The starting design is a 69-residue minibinder that lays a four-stranded sheet across the helices of an archaeal DUF433 domain-containing protein.

Target sequence: MVLLPGYKWLEVVPGRRGGRPTVKGTRITVDDILEALANGWSVEEVADNYRIPIEAVYEALRYALETLRKVEVVAVESTS

Starting design: DFFRLMAVIEDIRELLDKIFGGKSFVFALKEIRGNYFVAAYDEDDPNKAYLYHYIPEKSSLRLLFEEED

Backbone model:
């Protein structure tokens, strides 16, 4: 198991879901949560349907945001 | 495909230009099974970051999460 500093509810377990981060004790990935939200579920509905703490849903969203910050650069200056 | 991706990026950039109202920003794009997620970061306030779901049918961004600090 690989710890994710700053995350209470996320973990990486080698061999689980190709090493993608999941909610602790589950096989639910950050990407699964993002996709459920894209399909129209609220944060509350995701938490209820996956039977995970709402904190875990917010941690997945924060993880996605922080991870994208580190690896993708598309610099756009606002123009008018 | 490349041309579709470029059109998506251009549409997102235009939407973010309106949201940021002349402020400087950067953004990143993540695709999961045809769903595009947009992370946008305020360059003048590094503690401000936003995660959106891009809705191509409406040419709109739906806010999913806002990070502070």
């Amino acid at each position: 198991m690989v710890l994710l500093p700053g995350y209470k509810w996320l973990e990486v377990v080698p061999g689980r879901r190709g090493g993608r981060p999941t909610v602790k004790g589950t096989r639910i990935t950050v990407d699964d949560i993002l996709e459920a939200l894209a399909n129209g579920w609220s944060v509350e509905e995701v938490a209820d349907n996956y039977r995970i703490p709402i904190e875990a849903v917010y941690e997945a969203l924060r993880y996605a945001l922080e991870t994208l910050r580190k690896v993708e650069v598309v610099a756009v200056e606002s123009t008018s | 495909d490349f041309f579709r991706l470029m059109a998506v990026i251009e549409d997102i950039r235009e939407l973010l230009d309106k949201i940021f109202g002349g402020k400087s920003f950067v953004f990143a794009l993540k695709e999961i099974r045809g769903n595009y997620f947009v992370a946008a970061y305020d360059e003048d306030d590094p503690n401000k970051a936003y995660l959106y779901h891009y809705i191509p049918e409406k040419s709109s961004l739906r806010l999913l999460f806002e990070e502070e600090d």

All the structures and binding effects described here are computed predictions, not laboratory measurements.

The binder's I32, F37, L51 and F65 cover a hydrophobic surface that includes the target's L34, A38, L61 and L65. Binder K30 forms a salt bridge with target D31, and the first strand runs along the target's C-terminal tail. This design is our initial reference. Each variant is built on the reference and replaces it only if predicted to bind better. Edits always refer to the binder.

We begin with R13Y+F37L+A39G. R13 rests on target V76, F37 on target L34 and A38, and A39 on target L68. The binder bearing these edits is predicted to engage the target far less tightly than the reference does. It has no reliable placement, so I can only suspect that shrinking two side chains leaves the hydrophobic surface poorly covered.

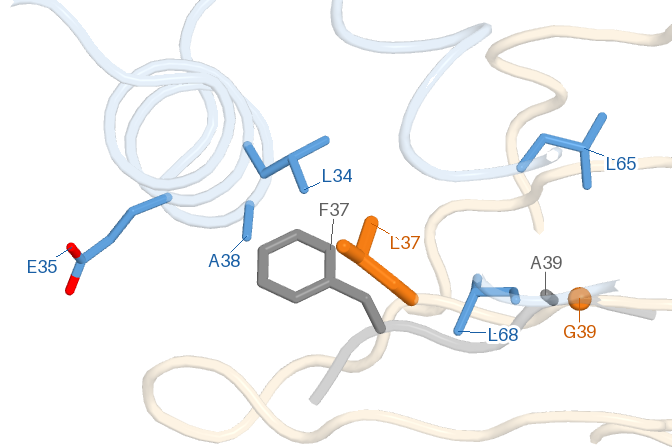
F37L and A39G near target L34, E35, A38, L65 and L68, with old side chains gray, new ones orange and target residues blue. Here and below, any dashes link polar atoms that lie close in one sampled model; a bond that most other predictions lack is treated as absent in the text.

In I32A+R33M+L64M+F65V, I32 starts against target D31 and L34, R33 against target E35, and F65 against target Y58, L61, R62 and L65, while L64 grazes target L37 and L61. With these edits introduced, predicted affinity falls sharply. No dependable complex emerges, perhaps because both ends of the sheet lose packing.

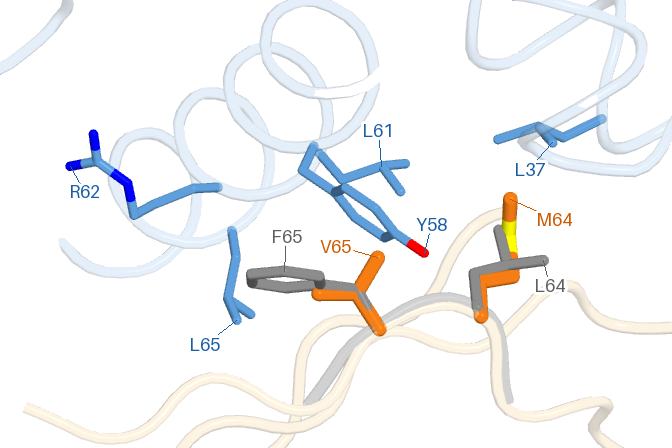
F65V and L64M, overlaid on the reference pose beside target L37, Y58, L61, R62 and L65.

D11N+F25Y+H53A+F65L revisits F65, along with F25, which lies on target V76, H53, which lies on target A38, and D11, which has no lasting contact. Modelled with the target, this variant seems no different as a binder and is set aside. Leucine at 65 loses target Y58 but keeps the other partners, suggesting that the ring is dispensable.

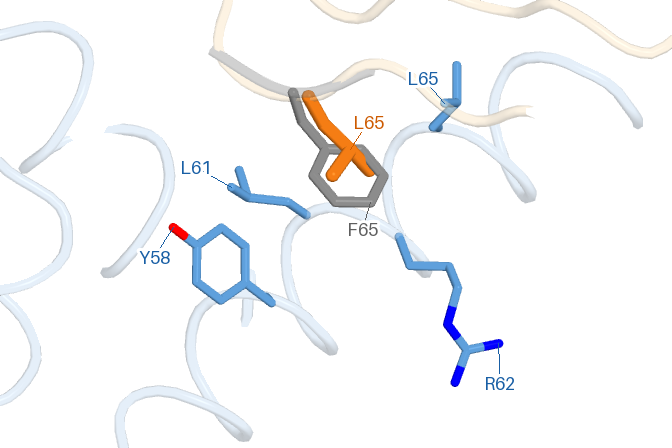
F65L with target Y58, L61, R62 and L65.

F27L+E43V changes F27, which pairs its backbone with target V74 and leans on V74 and V76, and E43, a loop residue with no steady partner. Put simply, the binder is expected to stick more tightly, and this becomes the reference. L27 keeps the backbone pairing but releases target V76, while binder A49 gains target R69 and binder L51 gains target L65. The sheet may settle better against that helix, though neither edit is tested alone.

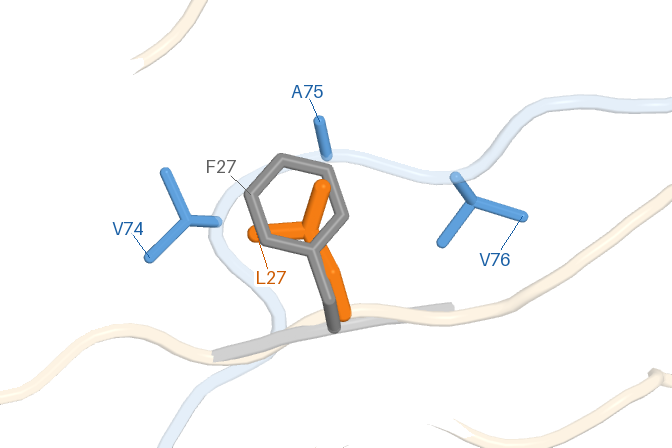
F27L beside target V74, A75 and V76.

Next comes S24G+R33F+A49S+E67L. S24 skims the tail, R33 forms a salt bridge with target E35, A49 meets target L65 and R69, and E67 meets target L65 and E66. The combination weakens predicted binding. S49 adds a hydrogen bond to target R69 and L67 reaches target R62, but F33 offers E35 no polar partner, a loss that may outweigh those gains.

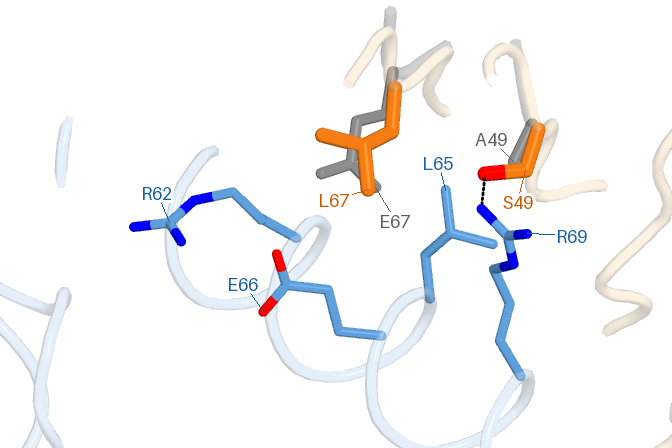
E67L and A49S with target R62, L65, E66 and R69.

A28S+L64F alters A28, which sits on target L68, and L64, which just reaches target L61. This binder is computed to engage less tightly than the reference. S28 hydrogen-bonds to the backbone of target L68 and F64 spreads over target L37, A38 and L61, yet binder A49 loses target R69. Despite the added contacts, the extra bulk may disturb how the sheet sits.

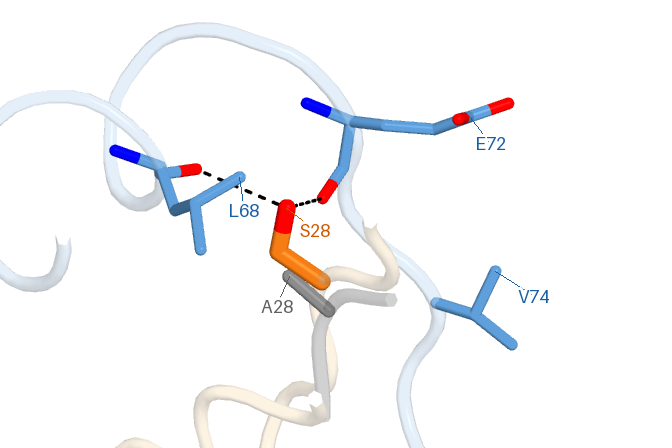
A28S near target L68, E72 and V74.

V26I+L27F+L29F enlarges three first-strand residues that touch target V73, V74 and, faintly, L68, respectively. Predicted affinity drops. I26 adds target A75, but binder A49 again leaves target R69. Restoring phenylalanine at 27 may undo the earlier gain, although its neighbours could share the blame.

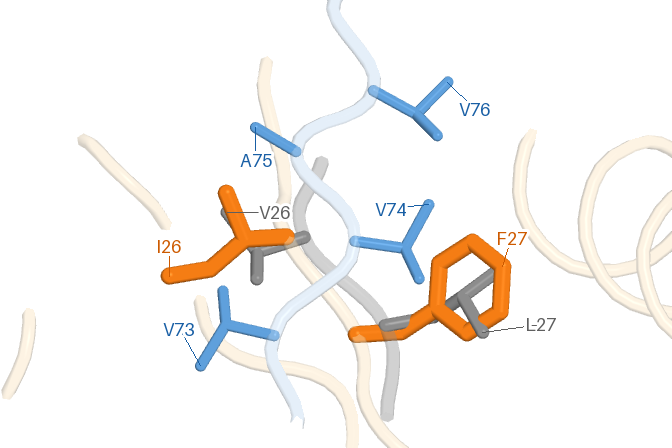
L27F and V26I along target V73, V74, A75 and V76.

F25H+R33D replaces F25, now only brushing the tail, and R33, the partner of target E35. In the modelled complex, this looks a much weaker binder. H25 holds no contact, and D33 puts a negative charge beside E35. Turning a salt bridge into a repulsion is the likeliest cause.

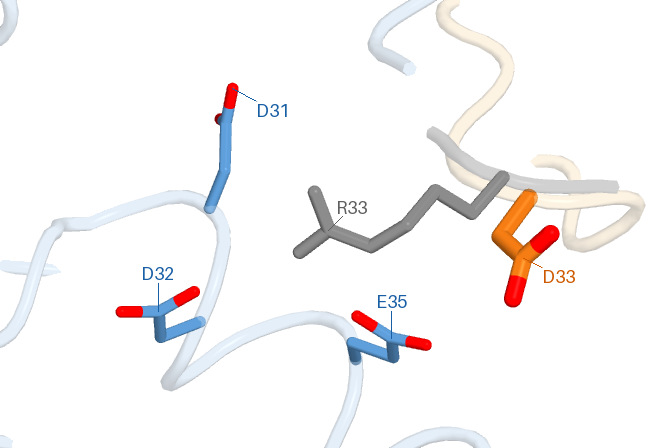
R33D with target D31, D32 and E35.

A28G+R33H+A49S returns to the residues facing target L68, E35 and the L65 and R69 pair, respectively. The binder is predicted to stick more tightly, and all three edits pass into the reference. G28 eases away from target L68, H33 hydrogen-bonds to target E35, and S49 to target R69. Binder K30 and I32 also gain packing, on target L34 and E35. A49S appeared in a losing variant too, so its company evidently matters: here E35 keeps a polar partner, and glycine may let the sheet sit closer.

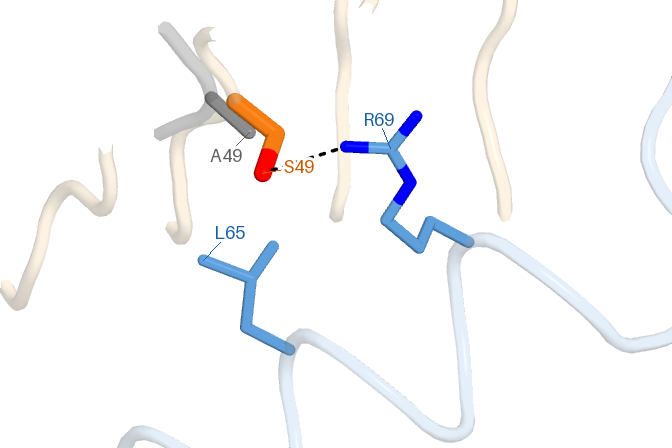
A49S beside target L65 and R69.

S49T+F65L alters the serine bonded to target R69 and the ring that reaches target Y58. It leaves predicted binding essentially unchanged, and the reference stays. That hydrogen bond and the Y58 contact both disappear, while binder D69 gains a salt bridge to target R69, which may compensate.

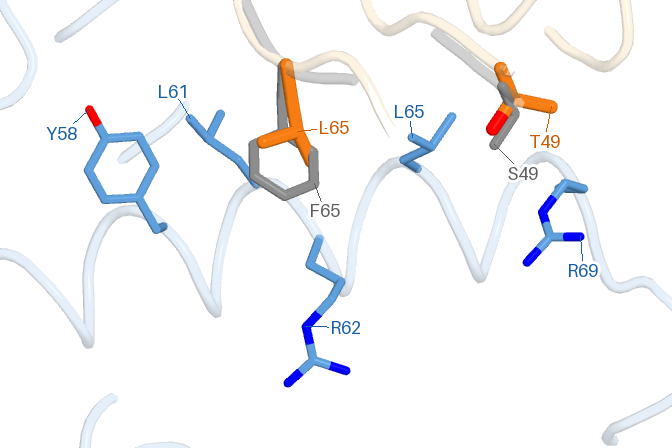
F65L and S49T with target Y58, L61, R62, L65 and R69.

In G28S+L29E+L51D, the original G28 and L29 hardly reach target L68, whereas L51 lies against target L61 and L65. The resulting binder is predicted to engage far less tightly than the reference, with no trustworthy pose. Burying a carboxylate among leucines is costly, which makes D51 my main suspect.

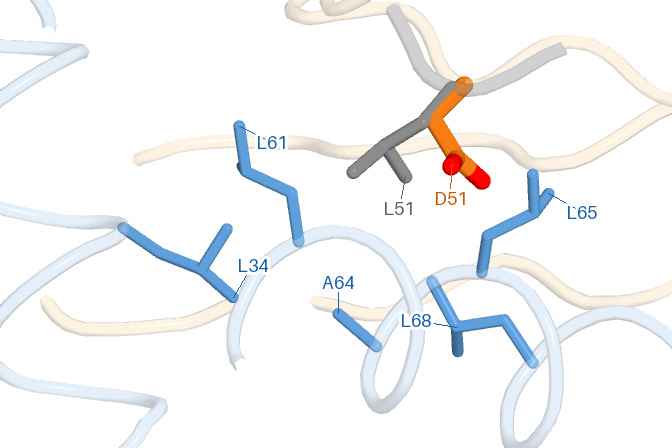
L51D, overlaid on the reference pose near target L34, L61, A64, L65 and L68.

Y41R+L51Q changes the same leucine together with Y41, which rests on target R69. Computed affinity falls steeply, and again the binder cannot be placed with confidence. Even a neutral polar group may be unwelcome at 51, though an arginine near target R69 could add repulsion.

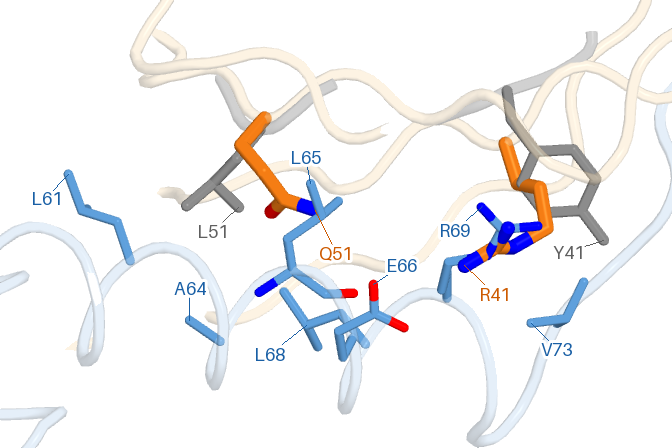
L51Q and Y41R, overlaid on the reference pose with target L61, A64, L65, E66, L68, R69 and V73.

S24G+Y41Q replaces that tyrosine and S24, which contacts target E77. As modelled, the variant binds about as well as the reference and is not kept. Neither new residue holds a contact, while binder L27 and E67 take up target R69. The tyrosine therefore seems expendable.

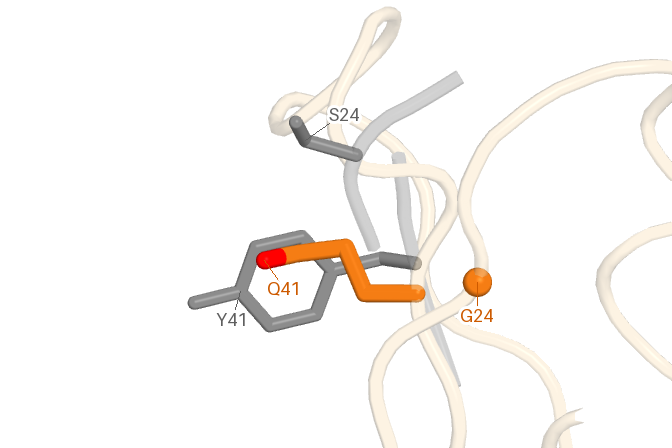
S24G and Y41Q, with the old binder laid onto the new pose and no target residue near enough to draw.

K23S+F25M+E67R involves K23, which grazes target S78, F25, now backbone-paired with target V76, and E67, which lies on target R62 and the like-charged E66. These edits weaken predicted binding. R67 forms a salt bridge with target E66 but sits close to target R69, which loses its hydrogen bonds to binder P46 and S49. That disturbance, or the loss of tail contacts at 23 and 25, may be responsible.

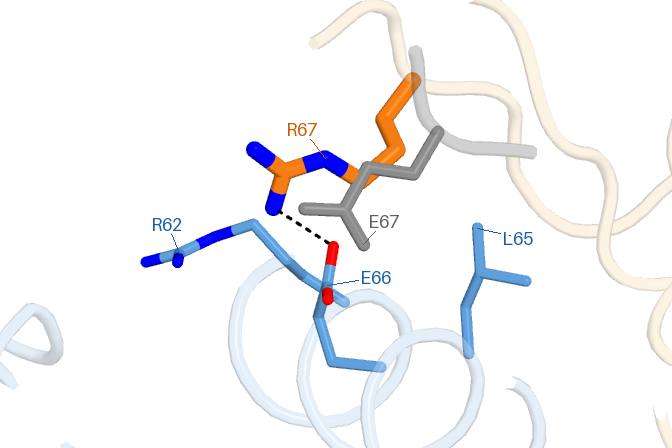
E67R with target R62, L65 and E66.

K30A+F37Y+S49R+L64A changes the lysine paired with target D31, the ring on target L34 and A38, the serine bonded to target R69 and the leucine on target L61. This binder is expected to engage far more weakly than the reference, and it finds no convincing pose. The missing salt bridge, a buried hydroxyl, an arginine beside target R69 and thinner packing are all plausible causes.

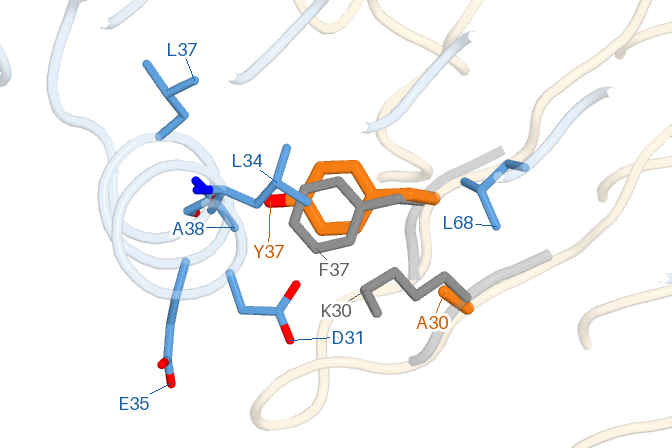
K30A and F37Y, overlaid on the reference pose near target D31, L34, E35, L37, A38 and L68.

In L29Y+N35H+Y36W+E67L, L29 starts in slight contact with target L68, N35 sits on target A38, Y36 has no steady partner, and E67 lies by target R62 and E66. Predicted affinity rises, making this the reference. The pose shifts, H35 hydrogen-bonds to target N39, L67 lies across target R62, L65, E66 and R69, and binder D69 pairs with target R69. Leucine plausibly removes the repulsion with E66 while packing against the aliphatic stems of the charged residues. It also featured in an earlier loser, so it cannot simply take the credit.

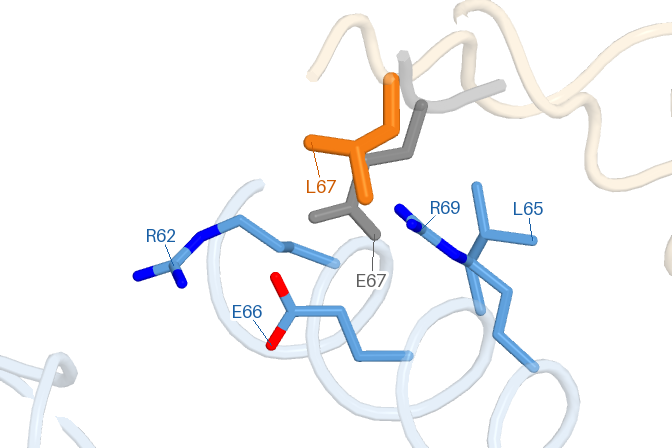
E67L with target R62, L65, E66 and R69.

L27A+G28S+E31L+R62Y changes L27, now on target R69, G28, close to target L68, the noncontacting E31, and binder R62, which hydrogen-bonds to the backbone of target L37. The modelled variant appears to be a weaker binder. S28 bonds to the backbone of target L68, but the pose moves, Y62 makes no lasting contact, and positions 27 and 67 both lose target R69. Those losses probably exceed the gain.

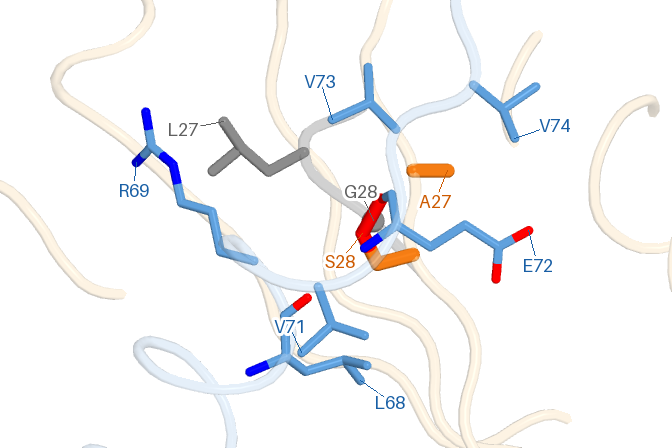
G28S and L27A near target L68, R69, V71, E72, V73 and V74.

L27F+Y29L+K30F replaces L27 on target R69, Y29 at the edge of target L68, and K30, which pairs with target D31 and rests on target L34. Put simply, the binder is predicted to stick far less tightly. The pose shifts and the first strand regains the tail, while F30 lies on target L34 and L68 without the salt bridge. Added hydrophobic contact seems a poor substitute for that charge pair.

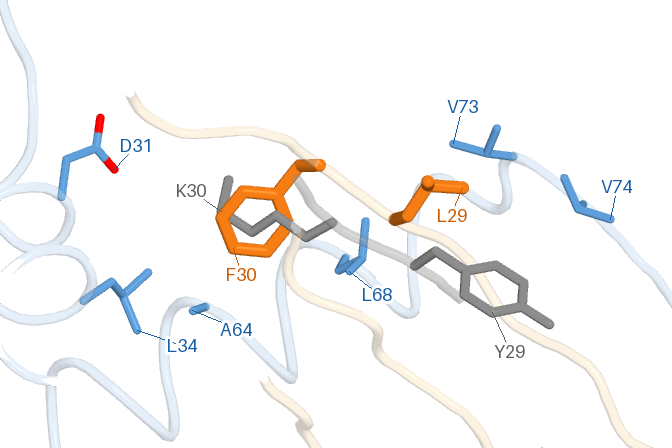
K30F and Y29L with target D31, L34, A64, L68, V73 and V74.

The best design is thus the one completed by L29Y+N35H+Y36W+E67L, which also carries F27L+E43V and A28G+R33H+A49S. It is predicted to bind far better than the start, with a confidently modelled interface.

Final design: DFFRLMAVIEDIRELLDKIFGGKSFVLGYKEIHGHWFVAAYDVDDPNKSYLYHYIPEKSSLRLLFELED

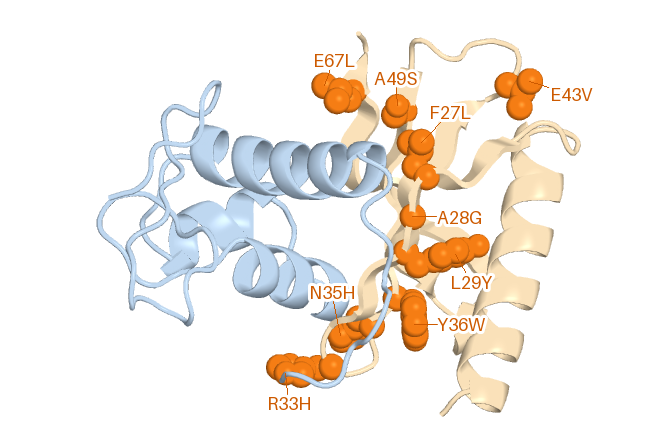
The final complex, with the target pale blue, the binder pale orange and side chains that differ from the start as orange spheres.

The predictions favor a binder that covers the target's helical face, around L34, A38, L61, L65 and L68, with hydrophobic side chains. Binder I32, F37, A39, L51, L64, F65 and L67 do that work, and leucine is tolerated at 65. Leucine at 27 and glycine at 28 accompany better predicted binding, whereas extra contact with the target's tail brings no consistent benefit. Around the rim, they favor matched polar partners: binder K30 for target D31, H33 for target E35, H35 for target N39, R62 for the backbone of target L37, and D69 for target R69, with a small residue nearby at 49.

They disfavor polar residues at binder position 51, an acid at 33, serine at 28, arginine near target R69, and giving up the lysine at 30 or shrinking the side chains at 32 and 37. Because the edits always come in groups, each of these preferences remains an inference.